Q: The target is a cell wall-binding protein from Alphaproteobacteria: MSLRDRYEAAVRGLTDRVAALRCAGLPPEAIARTVHAERRRLALLYKSLTPEPYRSRIAARTIRVYGNPQGPSIAFLRAQGKTWEAIIEGATRPGPPVGLDAEER

The starting nanobody, numbered sequentially along its chain, is: QVQLVESGGGVVQPGRSLRLSCAASGFLVDVLLNGWYRQAPGKQRELVASIIVDESLLNYADSVKGRFTISRDNSKNTMYLQMNSLKPEDTAVYYCATLGKEFGGTRFGFHWGQGTQVTVSS

Predicted starting complex, target first:
């Protein structure tokens, strides 16, 4: 299983965490903050395992798009008008593979 | 496997305090949430307070904010609920709960204690 496949599976696995947190009775804001934090941790781990030059390419793209190396903050997403539910959905969906795009070229 | 045992419940007058403890035994992997729930007679069970895996993220029901504090002592594998300024409407059976995966399991599940009665009455 490739690094990309493991990353995408981990991100999609956050869907199970969302379902569990809804059953736990947490409000959408709490769920969003939880799974967004997990998504950021997964992205950082994936980046740390990605070899150069792709790791540097991912970091540069992330800073260019979101203004920081960790990806979009909750504040950034809220400023764009994202609802808490939209943040939850985005966290569970693998984005374009910034580093994987570079590797797949 | 995982067992949760609550203690610290009792009968107290309004305005007083109680501290509930939840001792855990057994192993869970991938713990997502530790929490306290309560169920009053004739009402649905409700989430009172929770700690998400990252202990910087706490959640409280509006009805208990500022009065209740959830905490955890990892060295004792014990979770606490400090309940201050108790009101008659806090009367309920209190359950500790853990949401996680059992060792070797693939799905999240709840693990519940047996409950401890808290009665706030004059």
């Amino acid at each position: 299983m490739s690094l990309r496949d493991r990353y995408e599976a981990a991100v999609r696995g956050l869907t199970d965490r969302v379902a569990a947190l809804r059953c736990a009775g947490l409000p959408p804001e709490a769920i969003a903050r939880t799974v967004h934090a997990e998504r950021r941790r997964l992205a950082l781990l994936y980046k740390s395992l990605t070899p150069e030059p792709y790791r540097s390419r991912i970091a540069a793209r992330t800073i260019r798009v979101y203004g920081n190396p960790q990806g979009p903050s909750i504040a950034f997403l809220r400023a764009q008008g994202k609802t808490w539910e939209a943040i939850i959905e985005g966290a569970t969906r693998p984005g374009p593979p910034v580093g994987l795009d570079a590797e797949e070229r | 496997q995982v067992q949760l045992v609550e203690s610290g419940g009792g009968v107290v007058q309004p305005g007083r305090s109680l501290r509930l403890s939840c001792a855990a035994s057994g192993f869970l992997v991938d713990v997502l949430l530790n929490g306290w729930y309560r169920q009053a007679p004739g009402k649905q069970r409700e989430l009172v307070a929770s700690i998400i895996v990252d202990e910087s993220l706490l959640n409280y029901a509006d009805s208990v904010k500022g009065r209740f504090t959830i905490s955890r002592d990892n060295s004792k594998n014990t979770m606490y609920l400090q309940m201050n300024s108790l009101k008659p409407e806090d009367t309920a059976v209190y359950y500790c709960a853990t949401l996680g995966k059992e060792f070797g399991g693939t799905r999240f599940g709840f693990h519940w204690g047996q409950g401890t009665q808290v009665t706030v009455s004059s």

A: Every structure and every effect on binding described here comes from computation rather than experiment.

Q: In the first trial, does the L57Y variant lose affinity for the target?

A: Yes, it is predicted to lose affinity. The binder's L57, in CDR2, only grazes R33 and T34 on a target helix. The tyrosine variant has no reliable modelled pose, so its contacts are unknown, though the larger ring may fit poorly there. The starting sequence remains the working design.

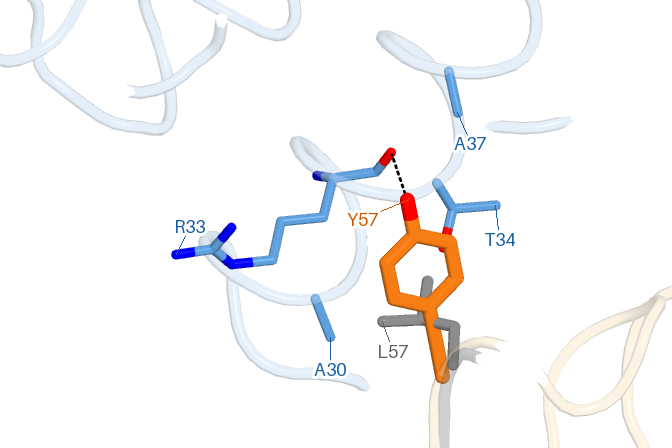
L57Y beside target A30, R33, T34 and A37, with the old side chain gray, the new one orange and target residues blue. Each close-up shows one of several predicted models, with close polar atoms joined by dashes; a bond that most other predictions lack is treated as absent in the text.

Q: Verdict on F108W?

A: Neutral, by prediction. In CDR3, tryptophan rests against target D16, R17 and A20 just as phenylalanine does, suggesting that either aromatic ring can cover this stretch of helix. Elsewhere, binder D30 loses its salt bridge to target R17. The working design keeps F108.

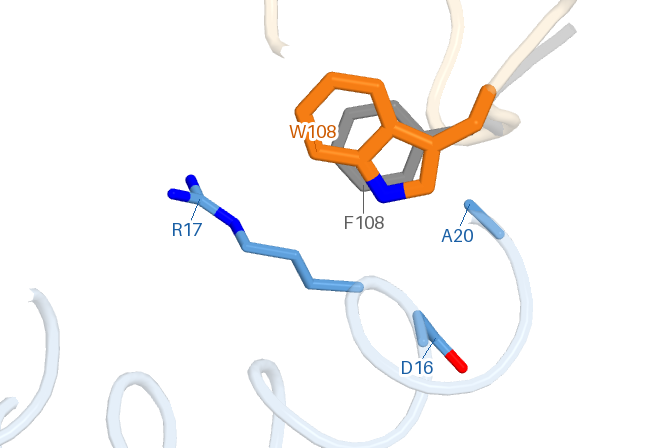
F108W with target D16, R17 and A20.

Q: How would D30Q+L57T+F108Q change the interaction with the target?

A: It is expected to weaken it. D30Q removes the CDR1 charge that pairs with target R17, L57T shortens a side chain near target R33 and T34, and F108Q removes the ring lying on target D16, R17 and A20. The variant cannot be placed with confidence, and no single mutation can be blamed. None is kept.

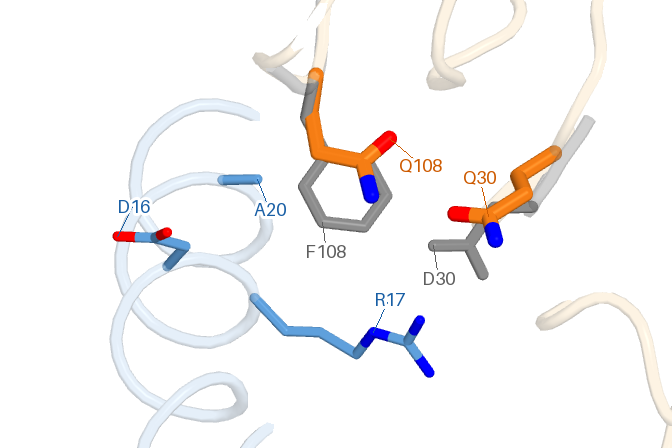
F108Q and D30Q with target D16, R17 and A20.

Q: Does the L32A+F108Q+F110V variant lose affinity?

A: Yes, predicted affinity falls sharply. In the working design, L32 of CDR1 sits against target R17 and L21, while F108 and F110 of CDR3 cover target D16, R17, A20, C23 and A24. The new pose is uncertain, but all three replacements are smaller, so together they probably strip hydrophobic cover from this helix. The working design stands.

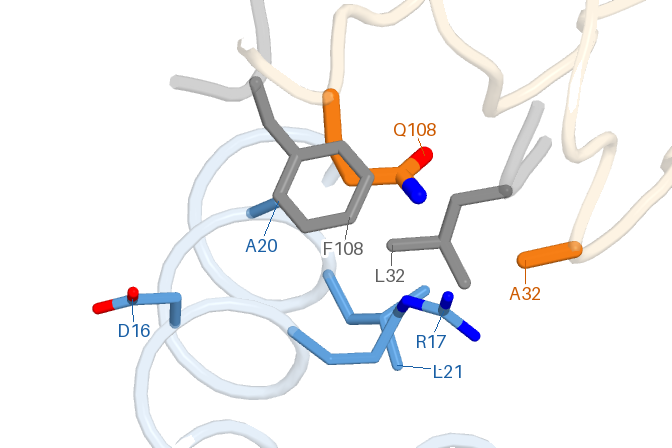
F108Q and L32A with target D16, R17, A20 and L21.

Q: Verdict on D54T+F108V+F110Y?

A: Strongly detrimental in the prediction, and not kept. D54, in CDR2, only brushes target R41. Valine at binder position 108 offers less surface to target D16, R17 and A20, and tyrosine at 110 adds a hydroxyl to a ring that meets the nonpolar target residues C23 and A24. Either could hurt, but no trustworthy pose shows what happens.

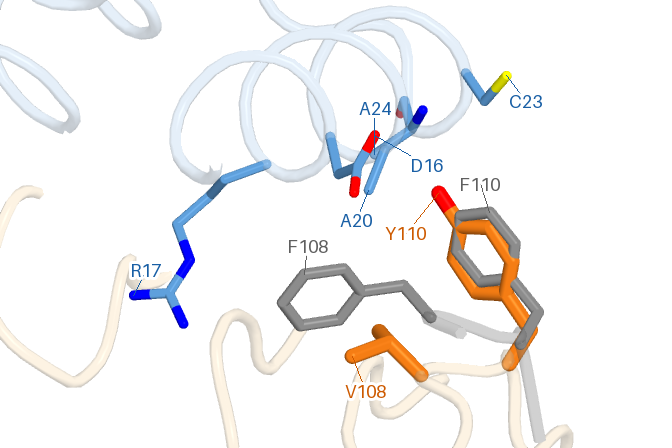
F110Y and F108V with target D16, R17, A20, C23 and A24.

Q: How would L33D+L99Y+F110V change the interaction?

A: It would greatly weaken the modelled interaction. Binder L33, in CDR1, touches target L26; L99, in CDR3, touches target A20; and F110 covers target C23 and A24. The new contacts are unresolved. Burying aspartate against leucine is generally costly, and the two size changes may spoil the fit further. All three are dropped.

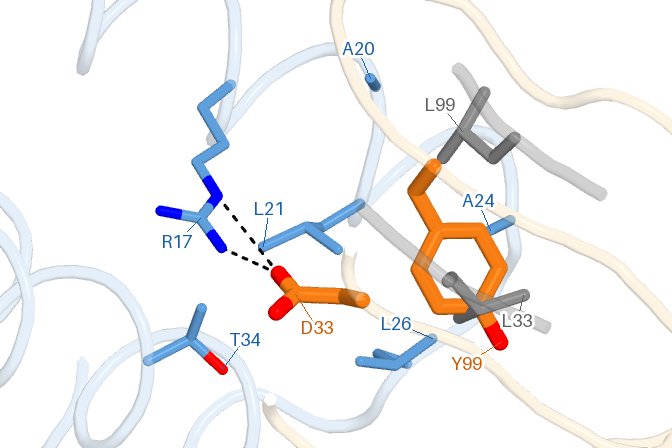
L99Y and L33D with target R17, A20, L21, A24, L26 and T34.

Q: Does the D54R variant lose affinity for the target?

A: No, it gains predicted affinity. The short CDR2 aspartate scarcely reaches target R41, whereas arginine forms a salt bridge with target E38 and lies along R41. That brings two positive charges close together, but the new pairing and packing appear to outweigh the repulsion. Binder N59 also picks up contact with target L26. D54R joins the working design.

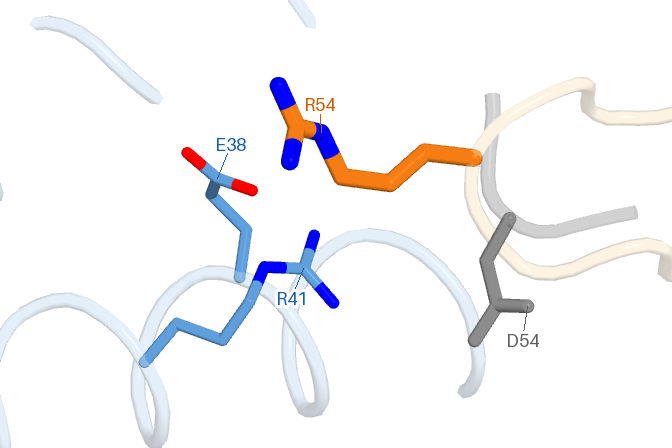
D54R with target E38 and R41.

Q: Verdict on L33Y?

A: Detrimental, by a large computed margin. The binder's leucine makes a nonpolar contact with target L26, and with tyrosine no dependable pose emerges. Since this mutation comes alone, the loss belongs to position 33, where tyrosine is probably too bulky, too polar or both. L33 stays.

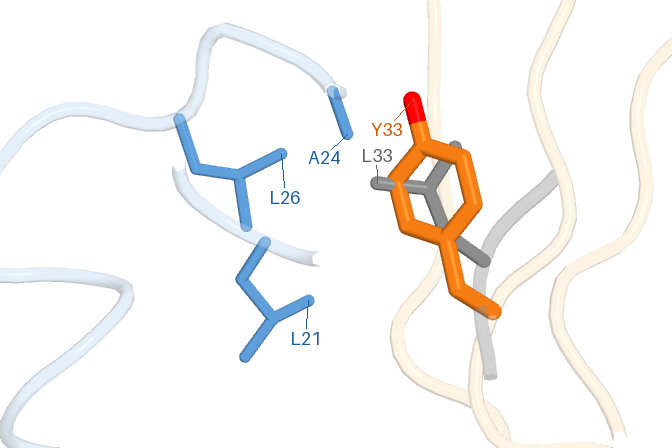
L33Y with target L21, A24 and L26.

Q: How would D30I+S50M+R54N change the interaction?

A: It is predicted to weaken it severely. The binder gives up the charges behind its salt bridges, from D30 to target R17 and from R54 to target E38. Methionine also adds bulk in CDR2, where S50 just reaches target L26. Lost charge pairing and crowding are both plausible, but the pose is too uncertain to tell. Nothing carries forward.

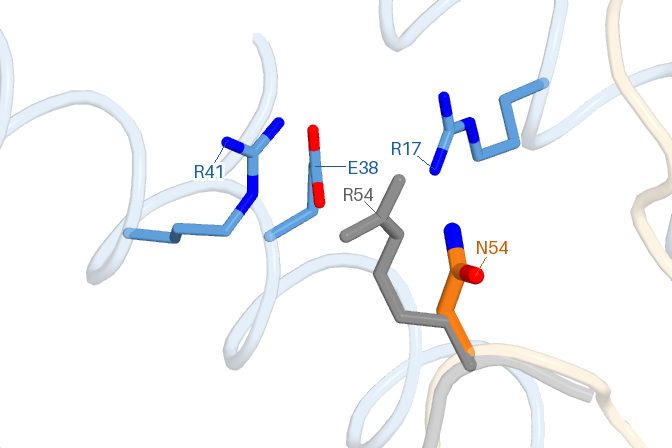
R54N with target R17, E38 and R41.

Q: Does the S50A+L99H variant lose affinity?

A: Yes, a large loss is predicted. S50A removes a hydroxyl at the edge of target L26, and L99H puts a polar ring where leucine meets target A20. Histidine seems a poor partner for alanine's methyl group, although neither mutation is isolated and the variant has no convincing pose. The working design is unchanged.

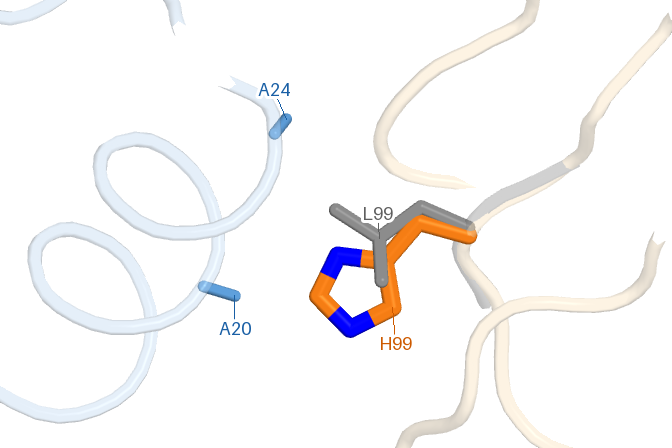
L99H with target A20 and A24, the variant laid onto the earlier design's pose.

Q: Verdict on I52T+E55F+F110L?

A: Beneficial, according to the prediction. In CDR2, E55 touches target A37 and forms a salt bridge with R41, but sits near the like-charged E38. Phenylalanine gives up that bridge and lies across all three, plausibly relieving repulsion while adding nonpolar contact. Binder T52, also in CDR2, keeps target T34 but loses L26, and binder L110 keeps target A24 but loses C23.

Elsewhere in the binder, framework Y37 gains packing against target A24, L57 settles onto target T34, and N59 shifts from target L26 to A30. The credit belongs to the set, and all three mutations enter the working design.

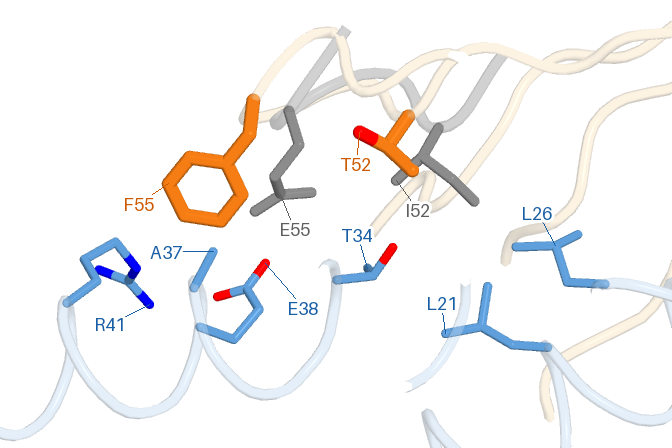
E55F and I52T with target L21, L26, T34, A37, E38 and R41.

Q: How would V29I+F55D+F108W change the interaction?

A: It likely wouldn't change it, as modelled. Binder position 29, in CDR1, has no lasting target contact either way. D55 trades the ring's packing on target A37, E38 and R41 for a salt bridge to R41, and W108 covers the same residues as F108. Binder D30 loses its bridge to target R17, and L57 leaves target T34. Gains and losses may cancel, and the variant is not adopted.

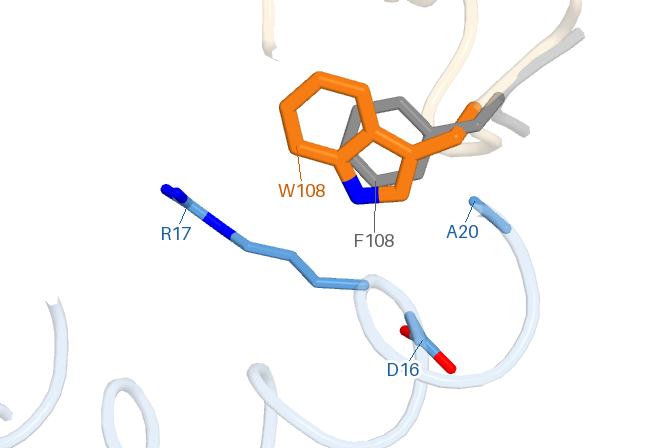
F108W with target D16, R17 and A20.

Q: Does the T52V+L99D+F108N variant lose affinity?

A: Yes, computed affinity drops steeply. T52V swaps a hydroxyl for a methyl beside target T34. L99D puts a charge where leucine covers target A20 and L21, and F108N replaces the ring over target D16, R17 and A20 with a small amide. With no reliable pose, lost hydrophobic contact in CDR3 is only a likely explanation. None is retained.

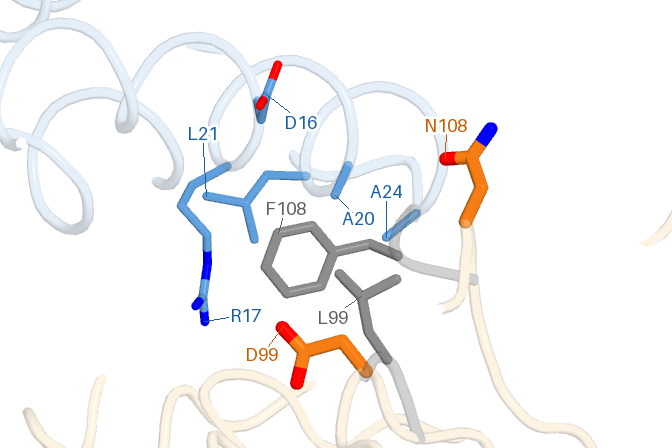
L99D and F108N with target D16, R17, A20, L21 and A24.

Q: Verdict on S56G+F103P?

A: Neutral for predicted binding. Neither binder position 56 in CDR2 nor 103 in CDR3 touches the target consistently, before or after. That may be why the loops tolerate glycine and proline, which both alter backbone flexibility. The working design stays as it is.

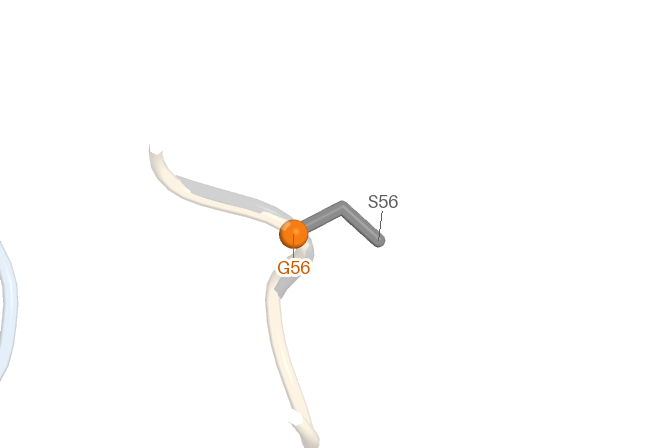
S56G, with no target residue close enough to be drawn.

Q: How would L32S+R54W+L57K change the interaction?

A: It is expected to weaken it greatly. Serine shrinks the binder side chain resting on target R17, tryptophan cannot keep the salt bridge to target E38, and lysine brings a positive charge where leucine lies against target R33 and T34. Repulsion from that arginine may add to the damage, but the new arrangement is unresolved. The set is dropped.

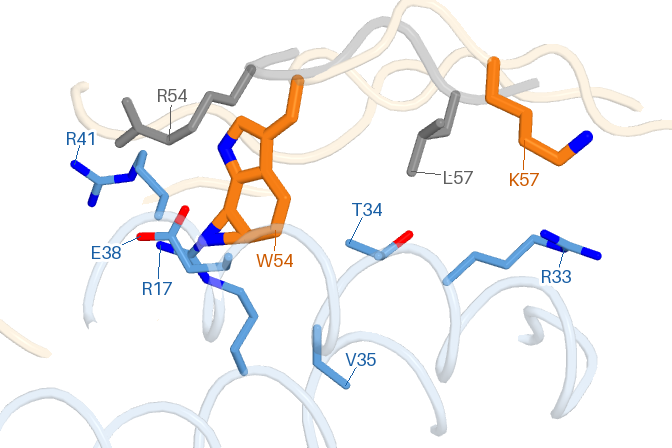
R54W and L57K with target R17, R33, T34, V35, E38 and R41.

Q: Does the L33F+R54Y+L110I variant lose affinity?

A: Yes, it loses much of its predicted affinity and is not kept. Binder F33 reaches target L21 and A24 as well as L26, and I110 holds the contact with target A24. Y54, however, loses the bridge to target E38 and the packing on R41, and only skims R17 and E38. That loss may dominate, or the larger ring at 33 may strain the fit. Touching more residues need not mean fitting better.

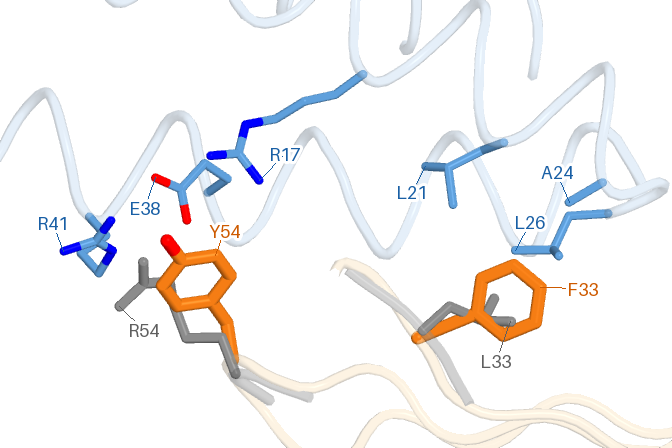
L33F and R54Y with target R17, L21, A24, L26, E38 and R41.

Q: Verdict on F55H+N59V+F108Q?

A: Detrimental, as computed. Each new side chain reaches less of the target. H55 keeps target A37 but loses E38 and R41; V59, in CDR2, keeps target P27 but loses A30; and Q108 keeps target A20 but loses D16 and R17. Binder T52 and L57 also leave target T34, though L57 gains target A30. Thinner packing overall probably explains the result, and the working design stands.

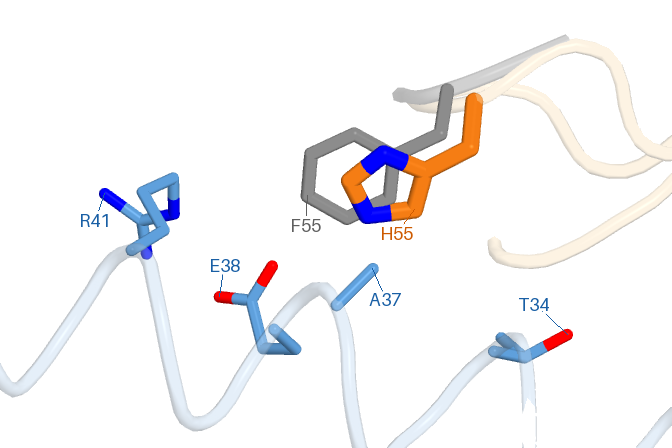
F55H with target T34, A37, E38 and R41.

Q: How would T52I+F103P change the interaction?

A: It is predicted to strengthen it. Isoleucine, the starting residue at binder position 52, meets target T34 as threonine does. Position 103 still makes no steady contact, and binder L57 loses target T34, so the contacts do not explain the gain. Because F103P is neutral alongside S56G, isoleucine's extra nonpolar surface is a reasonable guess, but no variant isolates it. Both mutations are carried forward.

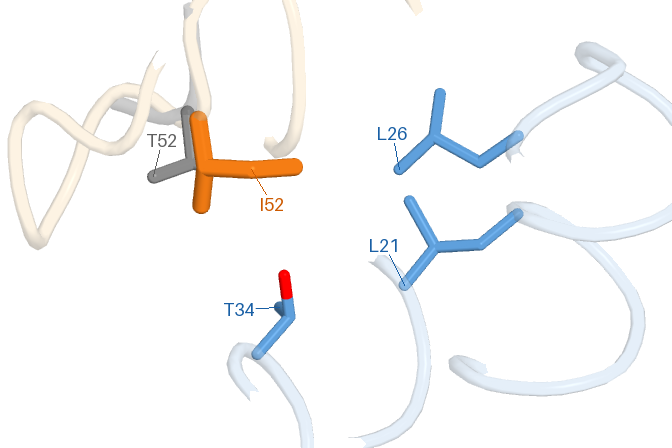
T52I with target L21, L26 and T34.

Q: Which design comes out best overall?

A: The one carrying D54R+E55F+F103P+F110L relative to the start. It is predicted to bind far better, and its interface is modelled with confidence. Its sequence is: QVQLVESGGGVVQPGRSLRLSCAASGFLVDVLLNGWYRQAPGKQRELVASIIVRFSLLNYADSVKGRFTISRDNSKNTMYLQMNSLKPEDTAVYYCATLGKEPGGTRFGLHWGQGTQVTVSS

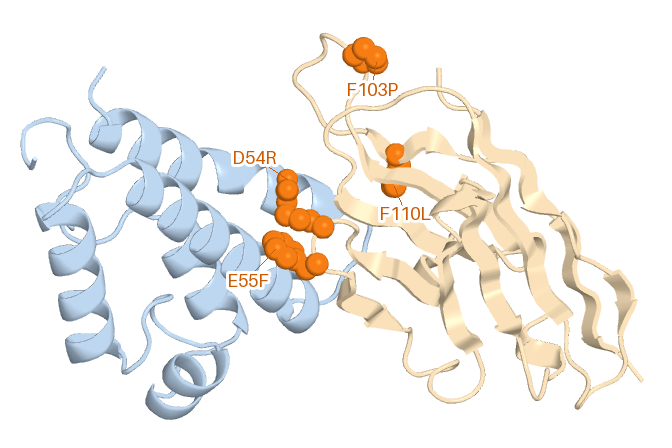
The whole final complex, with the target pale blue, the binder pale orange and the side chains that differ from the start as orange spheres.

Q: What does this target want from a binder?

A: The predictions favor hydrophobic cover over the target helix from D16 to A24 and the adjoining loop at L26. The binder supplies it with leucines at 32, 33, 47, 99 and 110 and an aromatic ring at 108, where phenylalanine and tryptophan fare alike. Framework Y37 adds a hydrogen bond to the backbone of target A24.

Along target A30 to R41, they favor arginine at binder position 54 to pair with target E38, the only gain traced to a single mutation. The best design also sets I52 against target T34, F55 against target A37 and E38, L57 against target R33, and N59 against target P27 and A30. Binder D30 pairs with target R17, though some variants lose that bridge at no net predicted cost.

The predictions disfavor tyrosine at binder position 33 or 57. Less directly, since the evidence comes from combined mutations, they argue against replacing R54, shrinking L32, putting polar or charged side chains at 99, or giving up the ring at 108.